Designing a minibinder for an acyl-CoA thioester hydrolase from Stella

The binder covers an exposed strand of this Stella acyl-CoA thioester hydrolase, along with neighbouring helices and loops. The surface mixes hydrophobic side chains, charged groups and backbone available for hydrogen bonding. The binder, 81 residues long, meets it mainly with a helix and its third strand.

Target sequence: MSDTLNDERLFAEHAGRVKPEWIDVNGHMNLAYYLLAFDQGTDTLLHRHGIGSTYTRSSNCGFFVLETHLTYERELLEGEPFRIHTHILGLDAKRLHYFHAMFHAEKGFLSATNEIMAVHVDLAVRRSVAWPGAAMASLSAMAEQHRAVPRPPQAGRSIGMERRRAA

Starting binder: MKKVKFKYTFELEVQYADGSSEKETGEFIVEADESDAEELQEAFAQAFLSVVKSALKAARKKSNGKPFKLRVRATPVFEVS

Computed backbone of the complex, before any changes:
Amino acid sequence: MSDTLNDERLFAEHAGRVKPEWIDVNGHMNLAYYLLAFDQGTDTLLHRHGIGSTYTRSSNCGFFVLETHLTYERELLEGEPFRIHTHILGLDAKRLHYFHAMFHAEKGFLSATNEIMAVHVDLAVRRSVAWPGAAMASLSAMAEQHRAVPRPPQAGRSIGMERRRAA
Amino acid sequence: MKKVKFKYTFELEVQYADGSSEKETGEFIVEADESDAEELQEAFAQAFLSVVKSALKAARKKSNGKPFKLRVRATPVFEVS
Repeated sequence: MSDTLNDERLFAEHAGRVKPEWIDVNGHMNLAYYLLAFDQGTDTLLHRHGIGSTYTRSSNCGFFVLETHLTYERELLEGEPFRIHTHILGLDAKRLHYFHAMFHAEKGFLSATNEIMAVHVDLAVRRSVAWPGAAMASLSAMAEQHRAVPRPPQAGRSIGMERRRAA
Repeated sequence: MKKVKFKYTFELEVQYADGSSEKETGEFIVEADESDAEELQEAFAQAFLSVVKSALKAARKKSNGKPFKLRVRATPVFEVS
């Protein structure tokens, strides 16, 4: 069950180490830095699909995280290596639903998860708009590969494409 | 360069290990050059993360080290034009 969160078919190009400045006065990783690491994992994903900062600057369209659901399982310690595995759970013309799982890169335990719903927005008209064709094709290919991996049990009923359509 | 303001409403919910939950709503405004989507995206990200960070700090203190779940949802306020 938990081994599906880091399945080798998932996107796992983002890794790092817990920095000293991420540690609070009690010797624990500050929860806000889990968010920073997950945000950086999203940046890595967007870059992979050609919708990173260069795209945002040239197109006047942005990527906006509108919903997040976080779980915390086991704290990482100062200096420990981590890797984020990303599972695309849903994709439509203008939205991306994905799930980040942060693992200790050497010991292999799950530290935290972040389930995200994001939308592509044209800033000139202040409306959600369709992904550019190249990005849609790239995201679709990854989503198809990820469809073979079982949906994370932590992926809740509070975030999802079908849930939003049914309601 | 012309700065514009974008308004978002947010809902947040914390669910604690004892089964209790808390909800809060609010709003934030981000400002960016109307032709600079990267600036707006960064400004929004900082504002959104600030809401989440504040909620996490409060939830961690109240949870007294026990697990909790946090959900944050932001909704843009778009004008029909």

All structures and outcomes here are predictions from a model, with no experimental test behind them. Each candidate makes several swaps in the template, the best binder so far, so an outcome belongs to the whole set.

1. What happens with glutamine in place of Ala37, methionine in place of Gln41 and aspartate in place of Ser81? Result: The candidate ranks about the same, and the template stays. Position 37 trades target Asn60 and Leu123 for Thr56, while position 41 loses its hydrogen bond to the backbone of target Phe63, at no evident net cost.

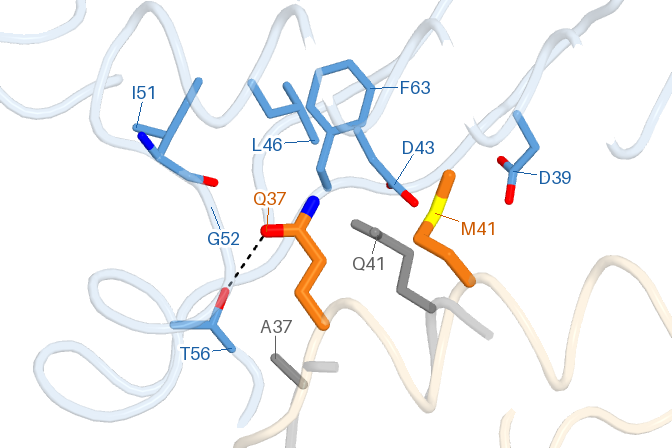
Glutamine at 37 and methionine at 41 near target Thr56 and Phe63, with old side chains gray, new ones orange and target residues blue. Throughout, dashed lines are the polar contacts of just the one model drawn; only those that persist from model to model count as bonds in the text.

2. What about histidine in place of Glu34, tryptophan in place of Phe48 and phenylalanine in place of Val52? Result: The modelled interaction is essentially unchanged, and nothing is kept. The larger helix residues add contacts with target Val65 and Thr68, but binder Leu49 and Lys53 lose theirs, perhaps cancelling the gain.

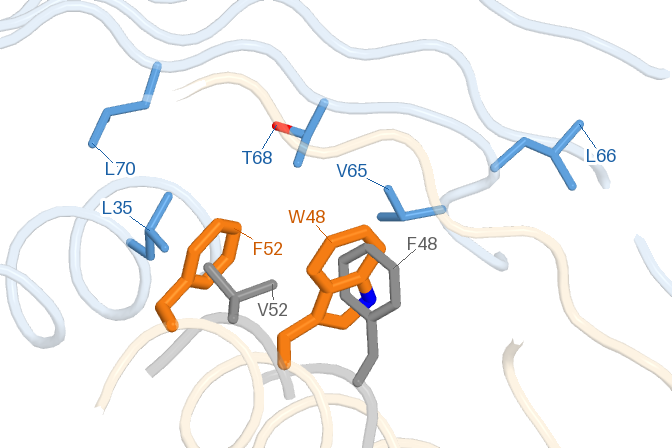
Tryptophan at 48 and phenylalanine at 52, with target Leu35, Val65 and Thr68.

3. How do glutamate in place of Ile29 and asparagine in place of Lys57 fare? Result: This candidate ranks better and becomes the template. Neither old residue has a steady target partner, and of the new ones only Asn57 grazes target Asn30. The contacts do not explain the gain.

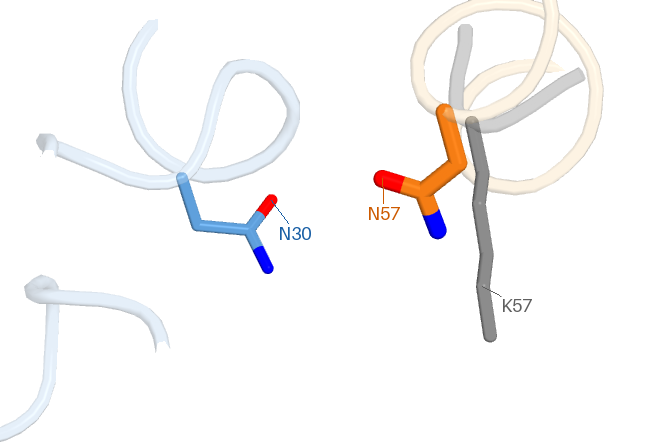
Asparagine at 57, with target Asn30.

4. What follows from lysine in place of Glu34, glutamine in place of Ala37 and lysine in place of Arg73? Result: The calculation disfavors the set, which is dropped. Positions 34 and 37 lose backbone hydrogen bonds to target Asn60, while Lys73 still meets target Glu67. Gln37 is tolerated in candidate 1, so its companions or setting may matter.

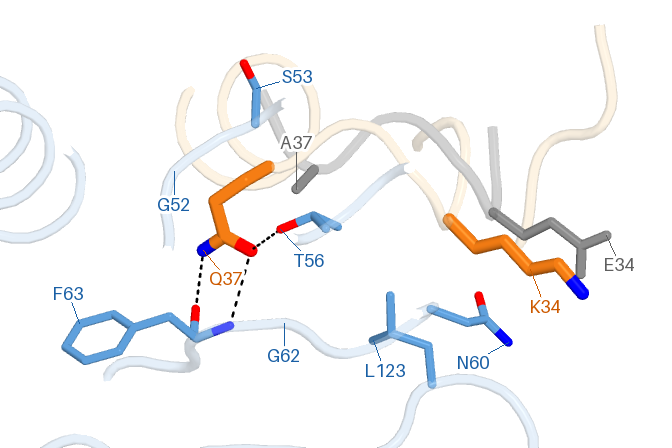
Lysine at 34 and glutamine at 37, with target Thr56, Asn60 and Gly62.

5. What comes of tyrosine in place of Phe44, methionine in place of Leu49 and histidine in place of Arg71? Result: The modelled interaction gets stronger, and all three are kept. Tyr44 preserves the ring contacts and adds a hydrogen bond to the backbone of target Val65, a plausible benefit of its hydroxyl. His71 reaches beyond target His69 to Ser158 and Ile159, and Met49 stays against target Leu35.

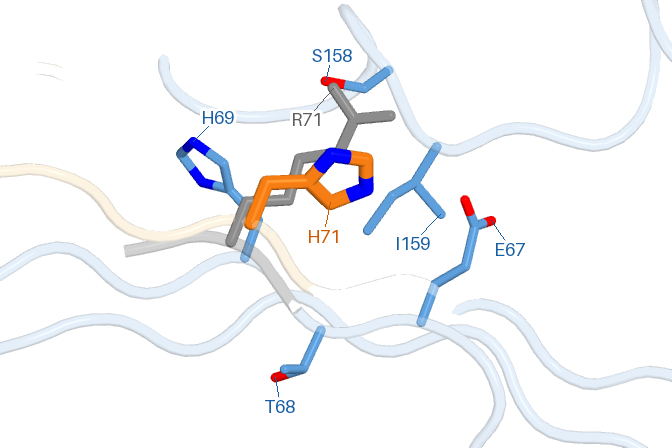
Histidine at 71, with target His69, Ser158 and Ile159.

6. How about glutamine in place of Glu38, aspartate in place of Lys53 and tyrosine in place of Arg60? Result: The ranking hardly moves, so the template stands. Tyr60 touches target Tyr72 as well as Leu31, while position 38 exchanges its salt bridge with target Arg57 for a hydrogen bond. These changes may offset each other.

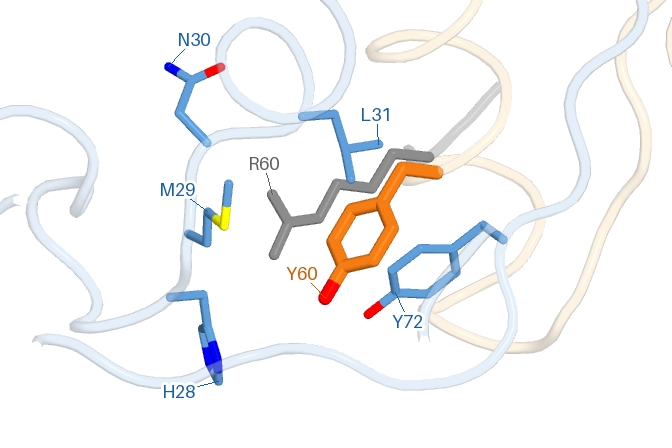
Tyrosine at 60, with target Leu31 and Tyr72.

7. What happens with aspartate in place of Glu24, phenylalanine in place of Arg60 and valine in place of Leu70? Result: Binding is more likely, by the model, and this becomes the template. Phe60 lies against target Leu31 and Tyr72, a hydrophobic patch that probably suits a ring better than arginine. Val70 preserves the backbone pairing with target Leu70, and Asp24 has no steady target contact.

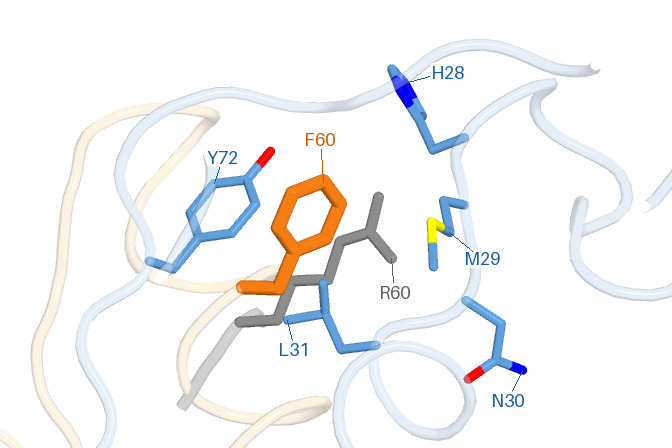
Phenylalanine at 60, with target Leu31 and Tyr72.

8. What do aspartate in place of Glu38 and isoleucine in place of Phe60 do? Result: The candidate ranks worse and is set aside. Asp38 loses the salt bridge to target Arg57, and Ile60 keeps target Leu31 but loses Tyr72. Both side chains may be too short for their former partners.

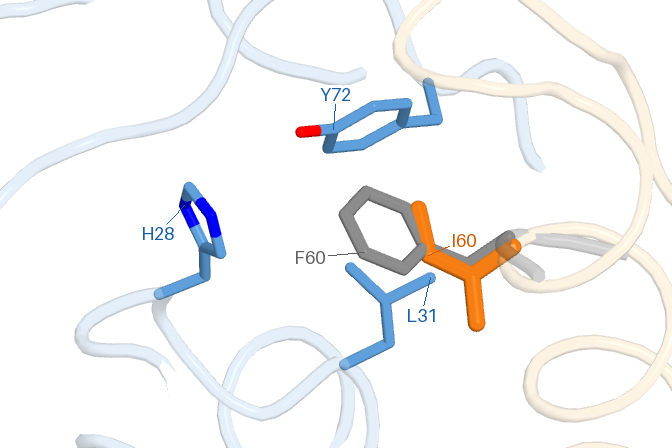
Isoleucine at 60, with target Leu31 and Tyr72.

9. How do glutamine in place of Phe6, tryptophan in place of Phe48 and tyrosine in place of Leu56 fare? Result: The modelled interaction gets weaker, and the template stays. Gln6 replaces ring packing against target Arg126 with a hydrogen bond, and Tyr56 trades target Leu70 for Tyr72. Trp48 keeps the same partners and is tolerated in candidate 2, so the other swaps seem likelier causes.

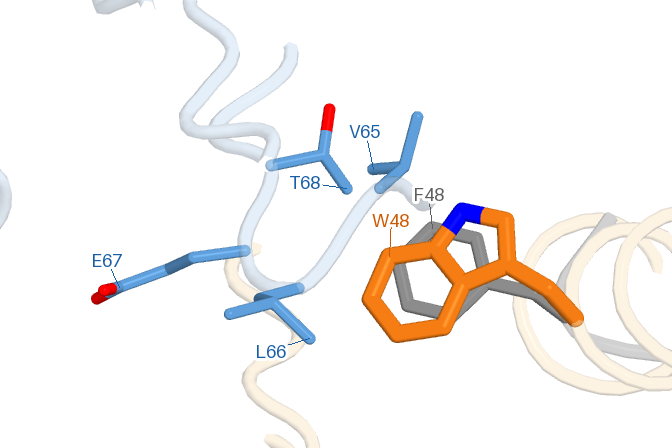
Tryptophan at 48, with target Val65 through Thr68.

10. What follows from proline in place of Ala37 and glutamate in place of Phe78? Result: The calculation favors the pair, and both carry forward. Pro37 retains contact with target Asn60 and Leu123, while nearby binder Glu38 and Leu40 gain contacts. Proline may steady this early part of the helix. Position 78 has no lasting target partner before or after.

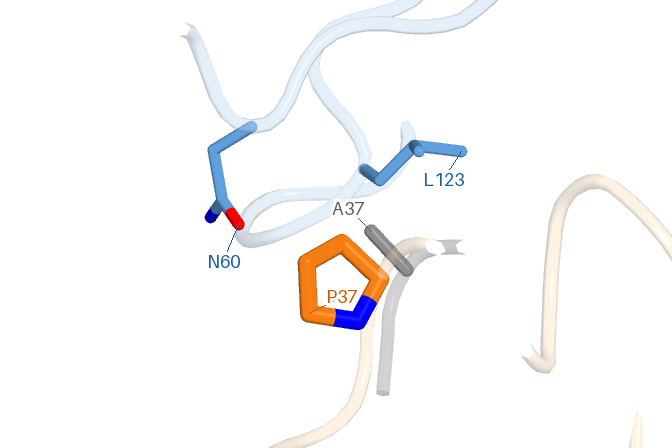
Proline at 37, with target Asn60 and Leu123.

11. What about arginine in place of both Pro37 and Lys69? Result: The candidate ranks far worse and is discarded. Arg69 keeps the same partners. Arg37 adds target Ala124, but binder Glu38 and Leu40 lose their recent gains, suggesting that a long, flexible residue seats this end of the helix less well.

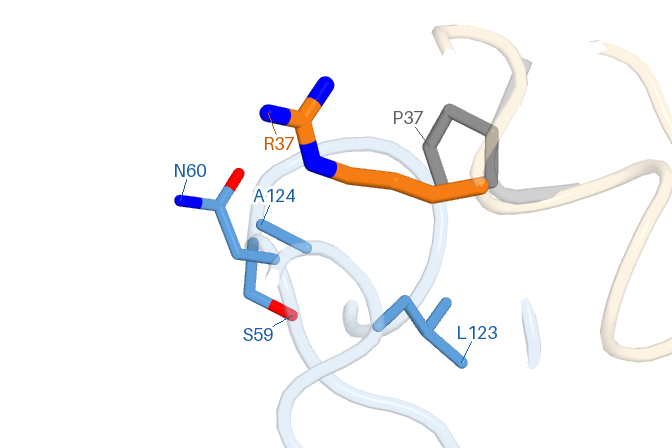
Arginine at 37, with target Asn60, Leu123 and Ala124.

12. What comes of tryptophan in place of Tyr44 and isoleucine in place of Phe60? Result: By the model, binding is far less likely, so neither is kept. Trp44 retains the hydrogen bond and touches more of the target strand, yet binder Gln41 and Met49 lose contacts, possibly through crowding. Ile60 still meets target Leu31, but also appears in disfavored candidate 8 and may share the blame.

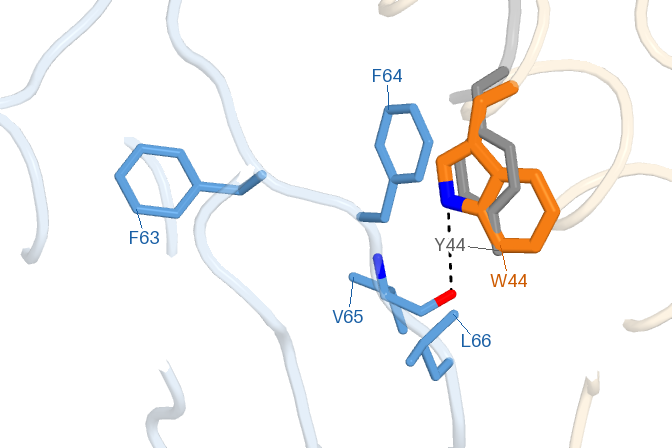
Tryptophan at 44, with target Phe64, Val65 and Leu66.

13. What happens with leucine in place of both Phe6 and Phe48, plus glycine in place of Ala74? Result: The modelled interaction gets much weaker, and the template stands. Phe48 spans target Val65 through Thr68, whereas Leu48 reaches only Val65, probably leaving a gap. Leu6 still meets target Arg126. Gly74 keeps its backbone pairing with target Leu66 but may loosen the binder strand.

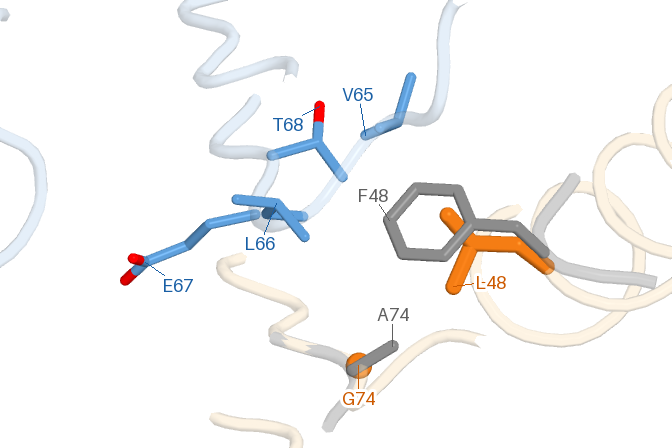
Leucine at 48 and glycine at 74, with target Val65 through Thr68.

14. How about lysine in place of Ala43, glycine in place of Lys53 and serine in place of Lys69? Result: The set ranks better and becomes the template. Ser69 adds a hydrogen bond to target His69, while position 43 remains without a steady partner. Gly53 largely releases target Ala32 and Leu35, perhaps making room for binder Asn57, which now hydrogen bonds to target Asn30 and the Leu31 backbone.

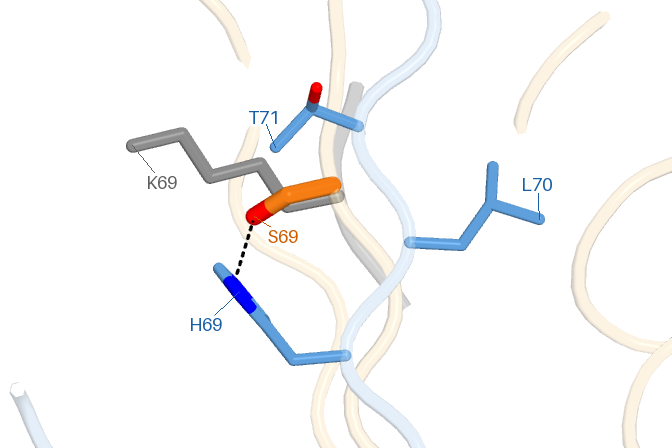
Serine at 69, with target His69 and Thr71.

15. What do serine in place of His71 and proline in place of Val80 do? Result: The calculation has no clear preference, and the template stays. Position 71 gives up hydrogen bonds to target Glu67 and Ser158 but bonds to target His69, which may compensate. Position 80 remains off the interface.

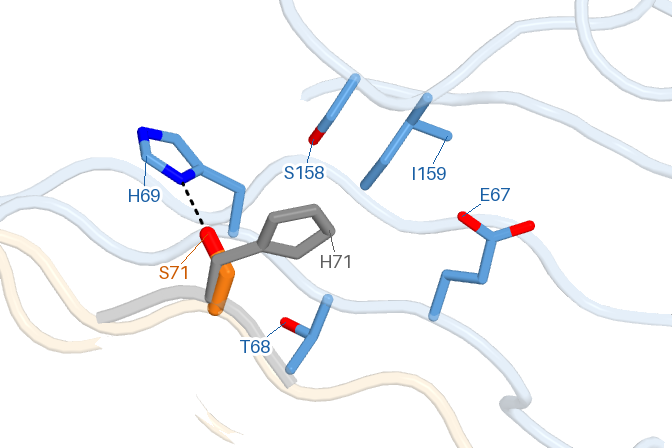
Serine at 71, with target Glu67, His69 and Ser158.

16. What follows from leucine in place of Val4, glycine in place of Gln41 and alanine in place of Ser50? Result: Predicted binding is about as likely as before, and nothing carries forward. Gly41 loses the hydrogen bond to target Phe63, and binder Glu38 loses its salt bridge. Leu4 gains contact with target Arg126, a possible offset.

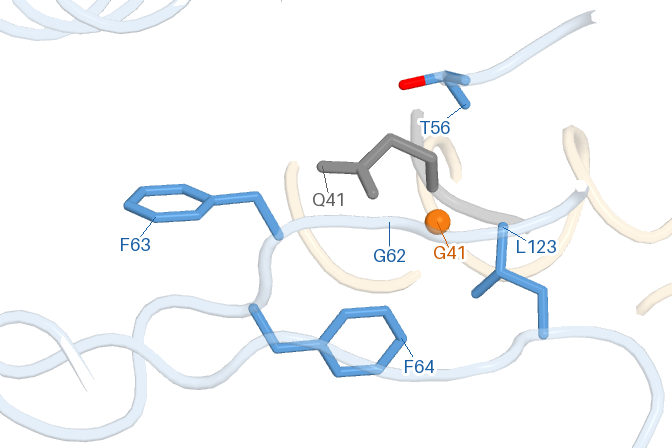
Glycine at 41, with target Gly62, Phe63 and Phe64.

17. How do leucine in place of Val4, glutamine in place of Glu38 and glycine in place of Gln41 fare? Result: The candidate ranks about level with the template, which stays. Gln38 replaces the salt bridge with hydrogen bonds to target Asn60 and the Thr56 backbone. Leu4 only brushes target Arg126 and Gly41 again sheds contacts, suggesting that Gln41 is dispensable.

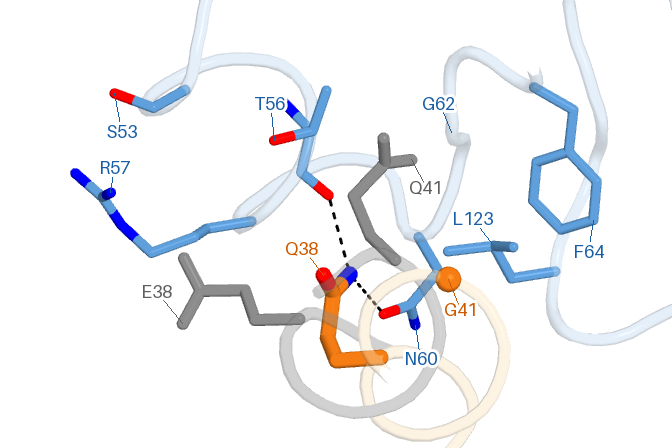
Glutamine at 38 and glycine at 41, with target Thr56, Arg57 and Asn60.

The best design is candidate 14, which accumulates the swaps of candidates 3, 5, 7, 10 and 14. It ranks far better than the starting binder, and its interface is predicted with confidence.

Final binder: MKKVKFKYTFELEVQYADGSSEKDTGEFEVEADESDPEELQEKYAQAFMSVVGSALNAAFKKSNGKPFSVHVRATPVEEVS

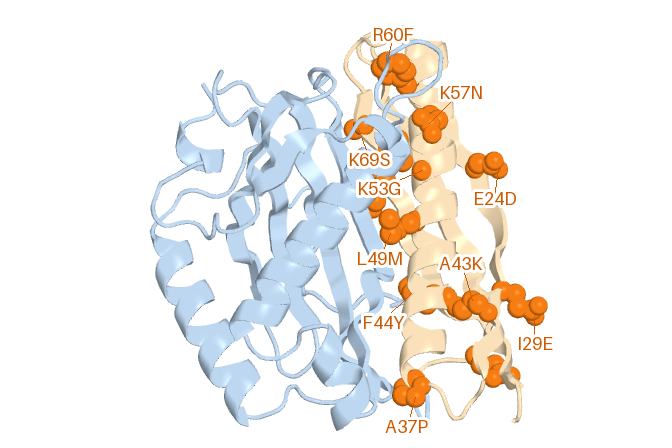
The final complex, with the target pale blue, the binder pale orange and side chains that differ from the start as orange spheres.

What does this target want from a binder? The predictions favor a strand whose backbone, at binder positions 68, 70, 72 and 74, pairs with target Tyr72, Leu70, Thr68 and Leu66. Polar side chains at binder 69 and 71 and arginine at 73 complement target His69 and Glu67.

On the binder helix, they favor aromatic rings: tyrosine at 44 to bond with the target backbone, phenylalanine at 48 to cover the target strand, and phenylalanine at 60 against target Leu31 and Tyr72. Hydrophobic residues at 49, 52 and 56 surround target Leu35. Proline at 37, asparagine at 57 and a polar side chain as long as glutamate at 38 complete the pattern, while position 41 appears tolerant. Outside the helix, binder Phe6 rests against target Arg126.

The predictions argue against sets containing arginine at 37, aspartate at 38, tryptophan at 44, leucine at 48, isoleucine at 60 or a replacement for Phe6. No swap is tried alone, so each of these preferences remains an inference.